Student: The target is the SR1 protein from Bacillota: MEANKKWLSIPMDTRKQLISNVFCSNCLDAVTIEDFIIVDHPSGVLLEGKCKDCGNKVARVVELEE

The starting antibody Fv is: VH: QVQLVQSGAEVKKPGSSVKVSCKASGYNFSDDNLHWVRQAPGQGLEWMGIIALAEGEIIYNQRFKGRVTITADESTSTAYMELSSLRSEDTAVYYCARLNFSSPERDYWGQGTLVTVSS VL: DIVMTQTPLSLSVTPGQPASISCRSSQSLVNSNGNSMTHWYLQKPGQSPQLLIYKGSNRLSGVPDRFSGSGSGTDFTLKISRVEAEDVGVYYCMQSSDNPKTFGQGTKLEIK

The two are predicted to dock like this:
């Protein structure tokens, strides 16, 4: 299954929560990811983008049911 | 409701270690971050480190180099901070705290745990 | 480490009068999109710290509008337009721009 299709199978309210809870090692805090792409990952999908606050690269693994 | 409930006060001798627990409830513990902050009596606040559970990242204040260990048990929704080689200067109230400046909600701090280091 | 310097360290205010607390950082805290990574906490007597202002000027939900934050670069200010008895405690500025996160020394606010 394409990574984008896996991502879109997640309910919209859950997707909004996931994109606003991404760790930024520069901010040392949970941030909003922006300008992100969806990449395949063994456990589900990987979000890759940048921190809305500082612009540094950030990523988050989103686990999907096995 | 979000709660962070810490273990009780401790009295320790110099050279020993202390492990403070912080039990979380009311939110998805495994999907969030916890910070540890301490406050010596009559003094300001000092950030000790963070555990980012979803990312599996732990980042420490270098000032505590090698003396602080932050861990978590996701099955019990409990974070731990262990401080070793205790000195009298480590006498402080230790807080766990949930901080999030990007999605503004009230931050939540545990009630604090007084650790007294005396000979 | 980024040093956060608060002035004054102690402040005694008549109820109903304004108060102003300054915080200066040892380096710029404004990121490329213009946001400040500077925050303000209040620690009331016998309590844990509580967040008032985040990212320079944003009031946390439930914080009275008499509290406001401003500033940019290295200079930040917390203002209380009309001090009330419940405002007593120690105010801390804090930066989250760099590791480690650091706090100012605190400003004790008292009612005279």
């Amino acid at each position: 299954m394409e990574a984008n299709k896996k991502w879109l199978s997640i309910p919209m309210d859950t997707r909004k929560q996931l994109i606003s809870n991404v760790f930024c090692s520069n901010c040392l805090d949970a941030v909003t990811i922006e300008d992100f792409i969806i990449v395949d990952h063994p456990s589900g999908v990987l979000l890759e983008g940048k921190c809305k606050d500082c612009g540094n690269k950030v990523a988050r693994v989103v686990e999907l049911e096995e | 409701q979000v709660q962070l409930v810490q273990s009780g006060a401790e009295v320790k001798k110099p050279g020993s270690s202390v492990k403070v627990s912080c039990k979380a409830s009311g939110y998805n513990f495994s999907d969030d971050n916890l910070h540890w902050v301490r406050q010596a009596p009559g003094q300001g606040l000092e950030w000790m480190g963070i555990i980012a559970l979803a990312e599996g990242e732990i980042i420490y204040n270098q000032r505590f180099k090698g003396r602080v260990t932050i861990t978590a048990d996701e099955s019990t929704s409990t974070a731990y901070m262990e401080l070793s080689s205790l000195r009298s200067e480590d006498t402080a109230v230790y807080y766990c705290a949930r901080l999030n400046f990007s999605s503004p909600e009230r931050d939540y701090w545990g009630q604090g745990t007084l650790v007294t280091v005396s000979s | 480490d980024i040093v956060m310097t608060q002035t004054p360290l102690s402040l005694s205010v008549t109820p109903g009068q304004p108060a102003s607390i300054s915080c200066r950082s040892s380096q710029s805290l404004v990121n490329s999109n213009g946001n400040s990574m500077t925050h303000w906490y209040l620690q009331k007597p016998g309590q844990s710290p509580q967040l008032l202002i985040y990212k320079g000027s944003n009031r946390l939900s439930g914080v009275p509008d008499r509290f406001s934050g401003s500033g940019s670069g290295t200079d930040f200010t917390l203002k209380i337009s009309r001090v009330e008895a419940e405002d007593v405690g120690v105010y801390y500025c804090m930066q989250s721009s760099d590791n480690p996160k650091t706090f100012g020394q605190g400003t004790k606010l008292e009612i005279k």

Where do they meet?

Tutor: Every structure and binding effect here is computed, not measured. H: and L: mark the antibody's heavy and light chains, target residues have no prefix, and numbering is sequential along each chain.

H:Ile50, H:Ala52, H:Glu55, H:Glu57 and H:Ile59 of CDR-H2 surround the target's Phe23. CDR-L3 meets Cys27 and Leu28, while CDR-L1 reaches the loop holding Lys52 and Asp53. Each trial modifies the best design so far, the incumbent, and is compared with it.

Student: Do H:serine 102 to lysine, H:serine 103 to arginine and L:asparagine 31 to aspartate improve or spoil binding?

Tutor: They are predicted to spoil it. H:Ser102 hydrogen-bonds to the Ala30 backbone, L:Asn31 to the Asp53 backbone, and H:Ser103 grazes Ser20. The variant cannot be placed reliably. Its new aspartate may repel Asp53, but no mutation is tested alone.

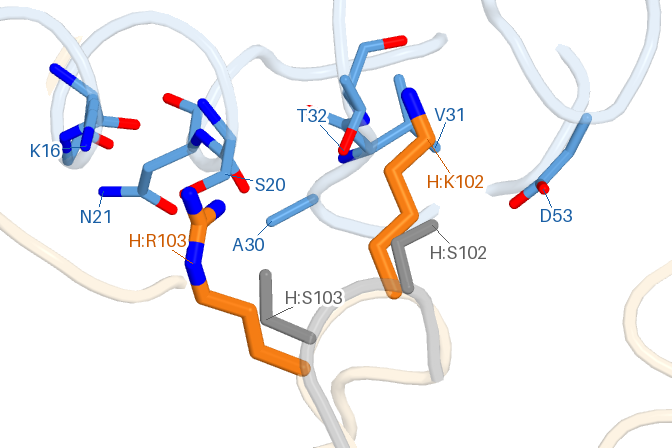
H:serine 102 to lysine and H:serine 103 to arginine are overlaid near Ser20, Ala30 and Val31, with old side chains gray, new ones orange and target residues blue. In every panel, a dashed line is a polar contact in that particular model; the text follows the consensus of the predictions, so the two can differ.

Student: What does L:serine 32 to asparagine do to affinity?

Tutor: It leaves predicted affinity about the same. Both small polar side chains only brush Cys54, and the start remains the incumbent.

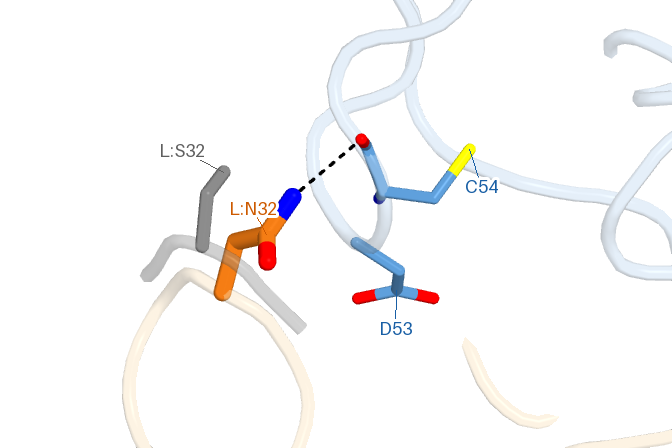
L:serine 32 to asparagine is shown beside Asp53 and Cys54.

Student: Is binding worse or better with H:asparagine 100 to aspartate and L:serine 32 to threonine?

Tutor: Worse, the prediction says. H:Asn100 lightly touches Asn21, Asp29 and Ala30, and L:Ser32 skims Cys54. Added negative charge near Asp29 could be unfavorable, though there is no dependable structure to confirm that.

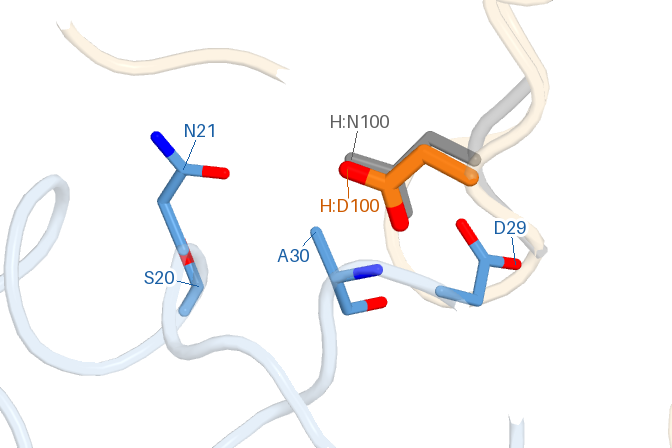
H:asparagine 100 to aspartate is overlaid near Asn21, Asp29 and Ala30.

Student: Is H:glutamate 55 to phenylalanine with L:lysine 101 to tyrosine an upgrade?

Tutor: Yes, a predicted upgrade, and the new incumbent. H:Phe55 gives up glutamate's hydrogen bond to the Phe23 backbone but lies against Asn21 and Ala30 as well as Phe23. L:Tyr101 keeps lysine's bond to the Cys27 backbone and its packing against Leu28, losing the bond to Leu28's backbone.

Elsewhere, L:Asp98 and L:Asn99 gain hydrogen bonds to Asn26, H:Ile50 shifts from Phe23 to Leu28, and H:Asp31 loses its Asn21 bond and Arg60 salt bridge. Broader packing may outweigh the losses, but neither mutation can take sole credit.

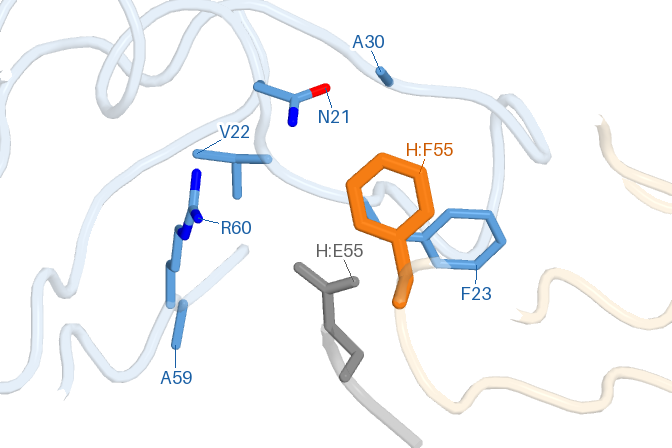
H:glutamate 55 to phenylalanine is shown with Asn21, Phe23 and Ala30.

Student: Do H:phenylalanine 55 to methionine, L:serine 96 to glycine and L:tyrosine 101 to histidine help or harm binding?

Tutor: They harm predicted binding, so the incumbent stays. H:Met55 leaves the Phe23 patch for Ala59. L:Gly96 grazes Cys27 as serine does, and L:His101 restores the Leu28 backbone bond. H:Asp31 recovers its contacts, but the recently gained Asn26 bonds disappear. Losing those and the ring's packing may be the cost.

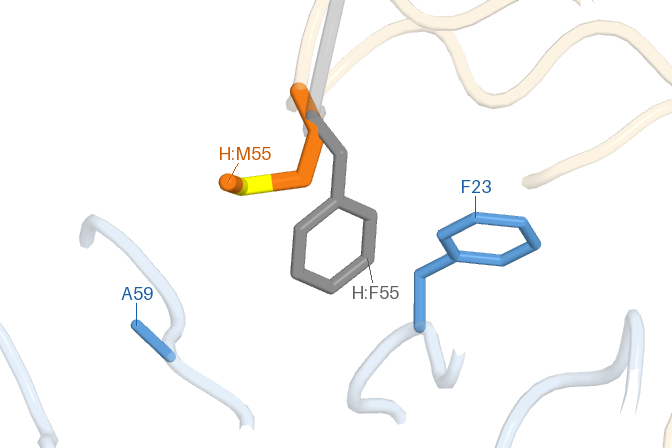
H:phenylalanine 55 to methionine is overlaid near Phe23 and Ala59.

Student: How does H:alanine 52 to glycine affect affinity?

Tutor: It sharply reduces computed affinity, leaving no trustworthy pose. The methyl group of H:Ala52 rests against Phe23. Glycine removes it and makes the backbone more flexible, and either effect could explain why so small a change costs so much.

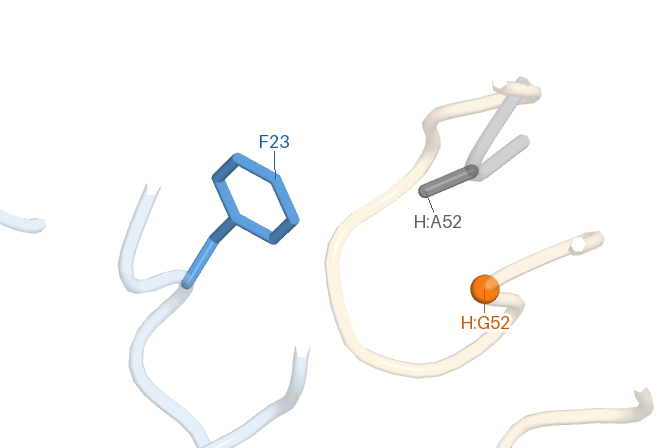
H:alanine 52 to glycine is shown beside Phe23.

Student: Does binding get worse or better with H:isoleucine 50 to valine and L:asparagine 99 to glutamate?

Tutor: Far worse, by prediction. H:Ile50 contacts Leu28, while L:Asn99 hydrogen-bonds with Ser25 and Asn26 and also leans on Leu28. The new contacts are uncertain. Valine may fall short of Leu28, and the longer, charged glutamate may fit that loop poorly.

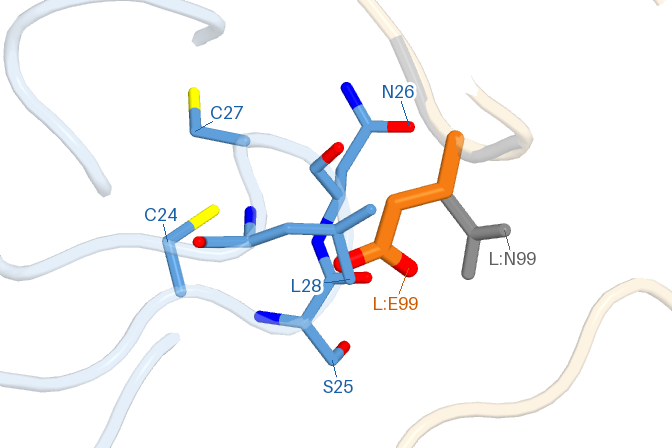
L:asparagine 99 to glutamate is overlaid near Ser25, Asn26 and Leu28.

Student: Are L:serine 32 to glycine, L:serine 96 to aspartate and L:aspartate 98 to glutamate an upgrade?

Tutor: No, a large predicted downgrade, with no settled pose. In this incumbent, L:Ser32 bonds to the Lys52 backbone, L:Ser96 brushes Cys27 and L:Asp98 bonds to Asn26. Removing a hydroxyl or putting charge near Cys27 might hurt, but the effects cannot be separated.

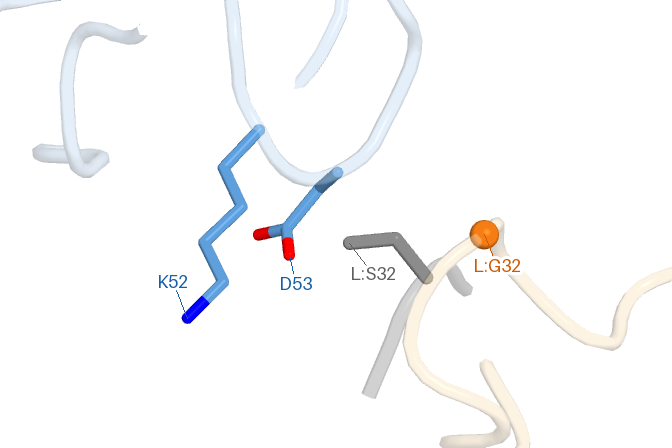
L:serine 32 to glycine is overlaid near Lys52 and Asp53.

Student: Does L:aspartate 98 to glutamine improve or spoil binding?

Tutor: It improves modelled binding and joins the incumbent. Aspartate hydrogen-bonds to Asn26, whereas glutamine hardly reaches it, so the contacts do not explain the gain. Removing a negative charge is one possible reason.

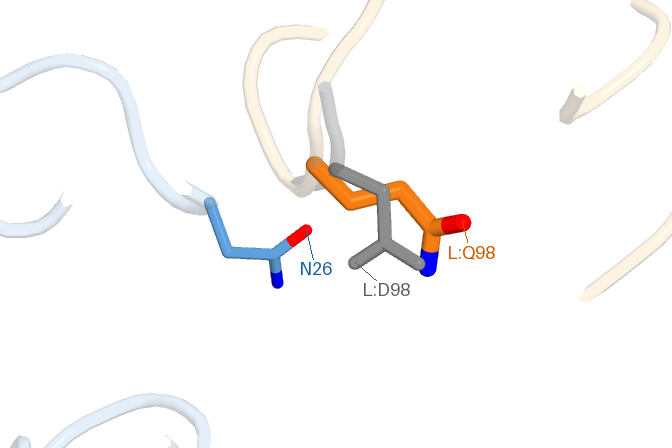
L:aspartate 98 to glutamine is shown beside Asn26.

Student: What do H:isoleucine 59 to tyrosine, L:serine 97 to valine and L:asparagine 99 to serine do to affinity?

Tutor: They greatly reduce expected affinity. H:Ile59 spans Phe23 and Leu28, L:Ser97 skims Asn26 and Cys27, and L:Asn99 bonds to the Ser25 and Asn26 backbones. Without a reliable pose, I can only infer that tyrosine may be too bulky or serine too short.

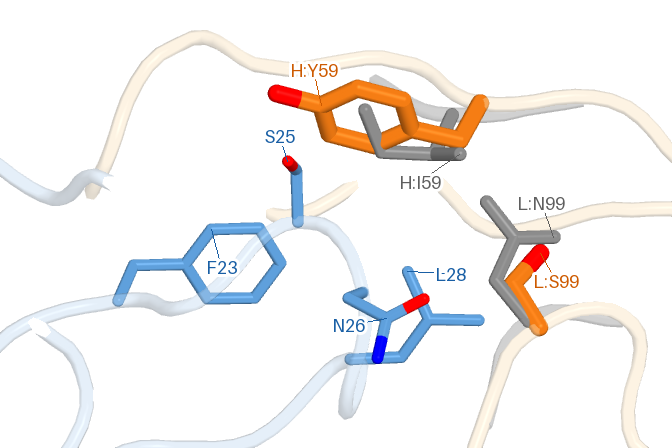
L:asparagine 99 to serine and H:isoleucine 59 to tyrosine are shown with Phe23, Ser25, Asn26 and Leu28.

Student: Is binding worse or better with L:asparagine 33 to proline, L:serine 97 to asparagine and L:asparagine 99 to tyrosine?

Tutor: Much worse in the prediction, which finds no convincing placement. Proline lacks the amide of L:Asn33, which now bonds to Asp53, and tyrosine may crowd the loop that L:Asn99 holds. L:Ser97 has little contact to lose, though its mutation could contribute too.

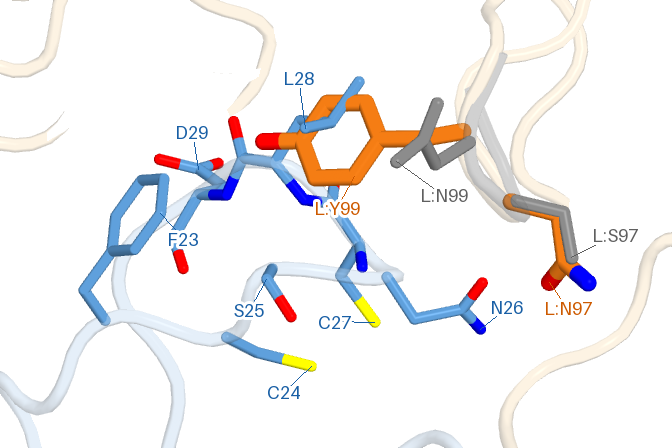
L:asparagine 99 to tyrosine and L:serine 97 to asparagine are overlaid near Ser25, Asn26, Cys27 and Leu28.

Student: Is L:serine 32 to tyrosine an upgrade?

Tutor: Yes, a computed upgrade, and it is carried forward. In the incumbent, serine hydrogen-bonds to Lys52 and Asp53. Tyrosine instead makes a backbone-to-backbone bond with Asp53 and lies across Asp53, Cys54 and Gly55, while L:Asn33 gains packing against Lys52. The ring probably helps by covering loop surface that smaller residues leave exposed.

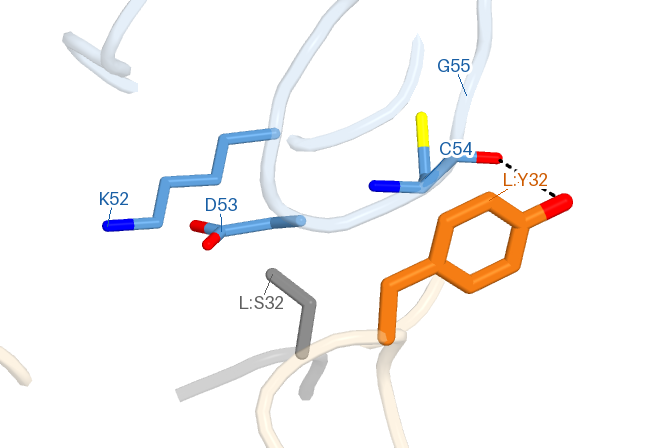
L:serine 32 to tyrosine is shown with Lys52, Asp53, Cys54 and Gly55.

Student: Does H:glutamate 57 to arginine help or spoil binding?

Tutor: It is predicted to spoil it badly. H:Glu57 sits against Phe23, and the variant has no credible pose. No salt bridge is lost, so the contacts leave the severity unexplained. Extra bulk or reversed charge could be responsible.

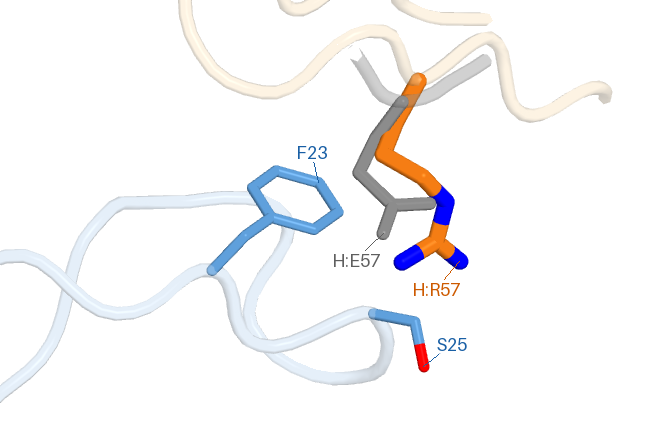
H:glutamate 57 to arginine is shown near Phe23 and Ser25.

Student: What happens to affinity with H:isoleucine 59 to tyrosine, L:tyrosine 32 to asparagine and L:asparagine 99 to serine?

Tutor: Predicted affinity falls steeply, and the new arrangement is unresolved. The mutations replace the isoleucine spanning Phe23 and Leu28, the ring over Asp53 to Gly55, and the amide bonded to Ser25. Any of these losses could matter.

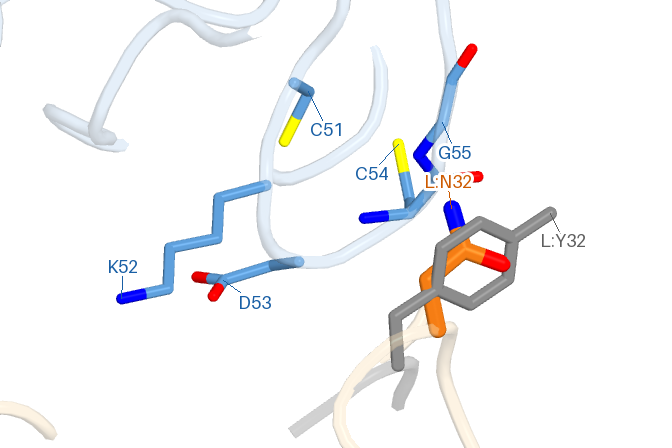
L:tyrosine 32 to asparagine is overlaid near Asp53, Cys54 and Gly55.

Student: Does binding get worse or better with L:serine 96 to tyrosine?

Tutor: Far worse, as modelled. Serine only grazes Cys27, yet the variant has no dependable pose. Perhaps a ring cannot fit without distorting CDR-L3, since little target contact need not mean spare room.

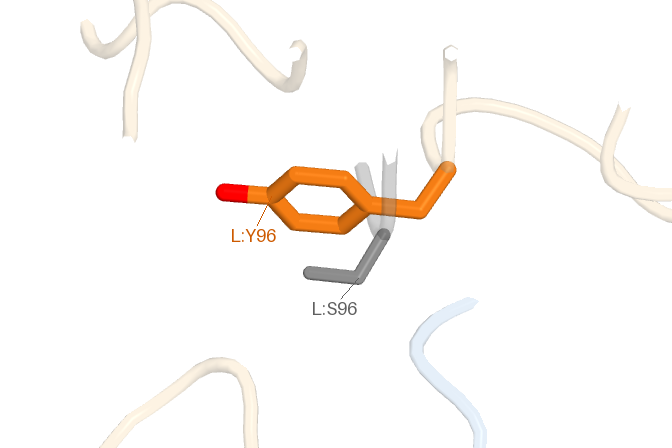
L:serine 96 to tyrosine is shown with no target residue close enough to draw.

Student: Are H:phenylalanine 55 to histidine, H:serine 102 to lysine and L:serine 97 to valine an upgrade?

Tutor: Yes, a predicted upgrade, and all are kept. H:His55 retains Phe23 contact, trading packing against Asn21, Val22 and Ala30 for a hydrogen bond to Asn21. Where serine merely brushes Asp29, H:Lys102 forms a salt bridge with it and bonds to the Ala30 backbone. L:Val97 skims Asn26 and Cys27 as serine does, and L:Asn31 loses its packing against Asp53.

The new polar contacts plausibly help, though none is isolated. H:Lys102 and L:Val97 each appear in an earlier losing trial, so a poor combination does not condemn every member.

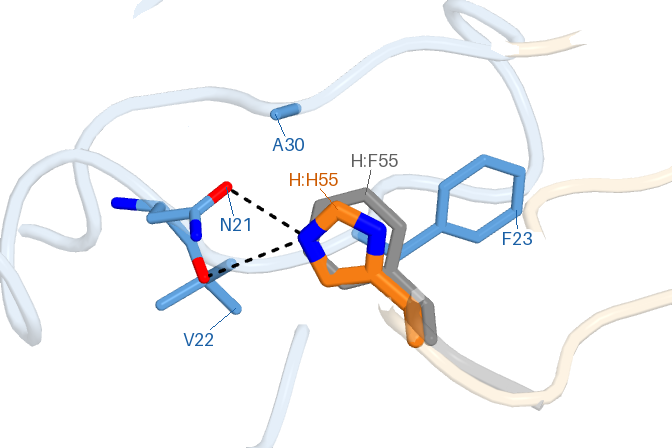
H:phenylalanine 55 to histidine is shown with Asn21, Val22, Phe23 and Ala30.

Student: Which design is best overall?

Tutor: This incumbent, predicted to bind far better than the start and with a confidently modelled interface: VH: QVQLVQSGAEVKKPGSSVKVSCKASGYNFSDDNLHWVRQAPGQGLEWMGIIALAHGEIIYNQRFKGRVTITADESTSTAYMELSSLRSEDTAVYYCARLNFKSPERDYWGQGTLVTVSS VL: DIVMTQTPLSLSVTPGQPASISCRSSQSLVNYNGNSMTHWYLQKPGQSPQLLIYKGSNRLSGVPDRFSGSGSGTDFTLKISRVEAEDVGVYYCMQSVQNPYTFGQGTKLEIK

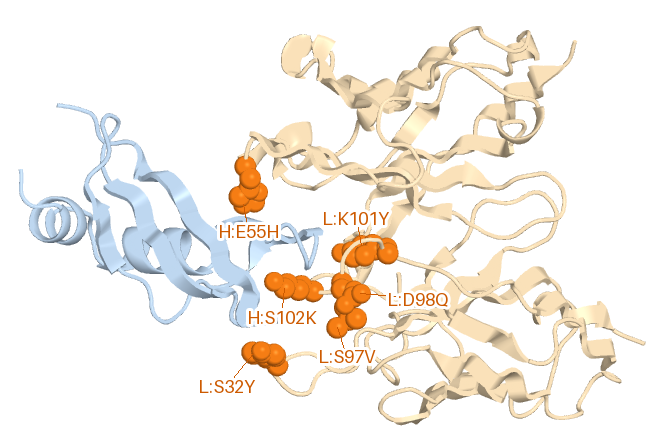
The final complex shows the target in pale blue, the binder in pale orange and side chains differing from the start as orange spheres.

Student: What does this target want from a binder?

Tutor: The predictions favor snug packing around Phe23 and Leu28, using nonpolar H:Ile50, H:Ala52, H:Ile59 and framework H:Trp47, together with H:Glu57 and the rings of H:His55 and L:Tyr101. Around that core they favor matched polar partners: H:His55 for Asn21, positive H:Lys102 for Asp29, L:Asn99 and L:Tyr101 for the backbone from Ser25 to Leu28, and L:Asn33 for Asp53. They also prefer aromatic L:Tyr32 across the Asp53 loop and neutral L:Gln98 over aspartate.

They disfavor glycine at H:52, arginine at H:57 and a bulky ring at L:96. Replacing H:Ile59 or L:Asn99 also looks risky, although that evidence comes only from combined mutations.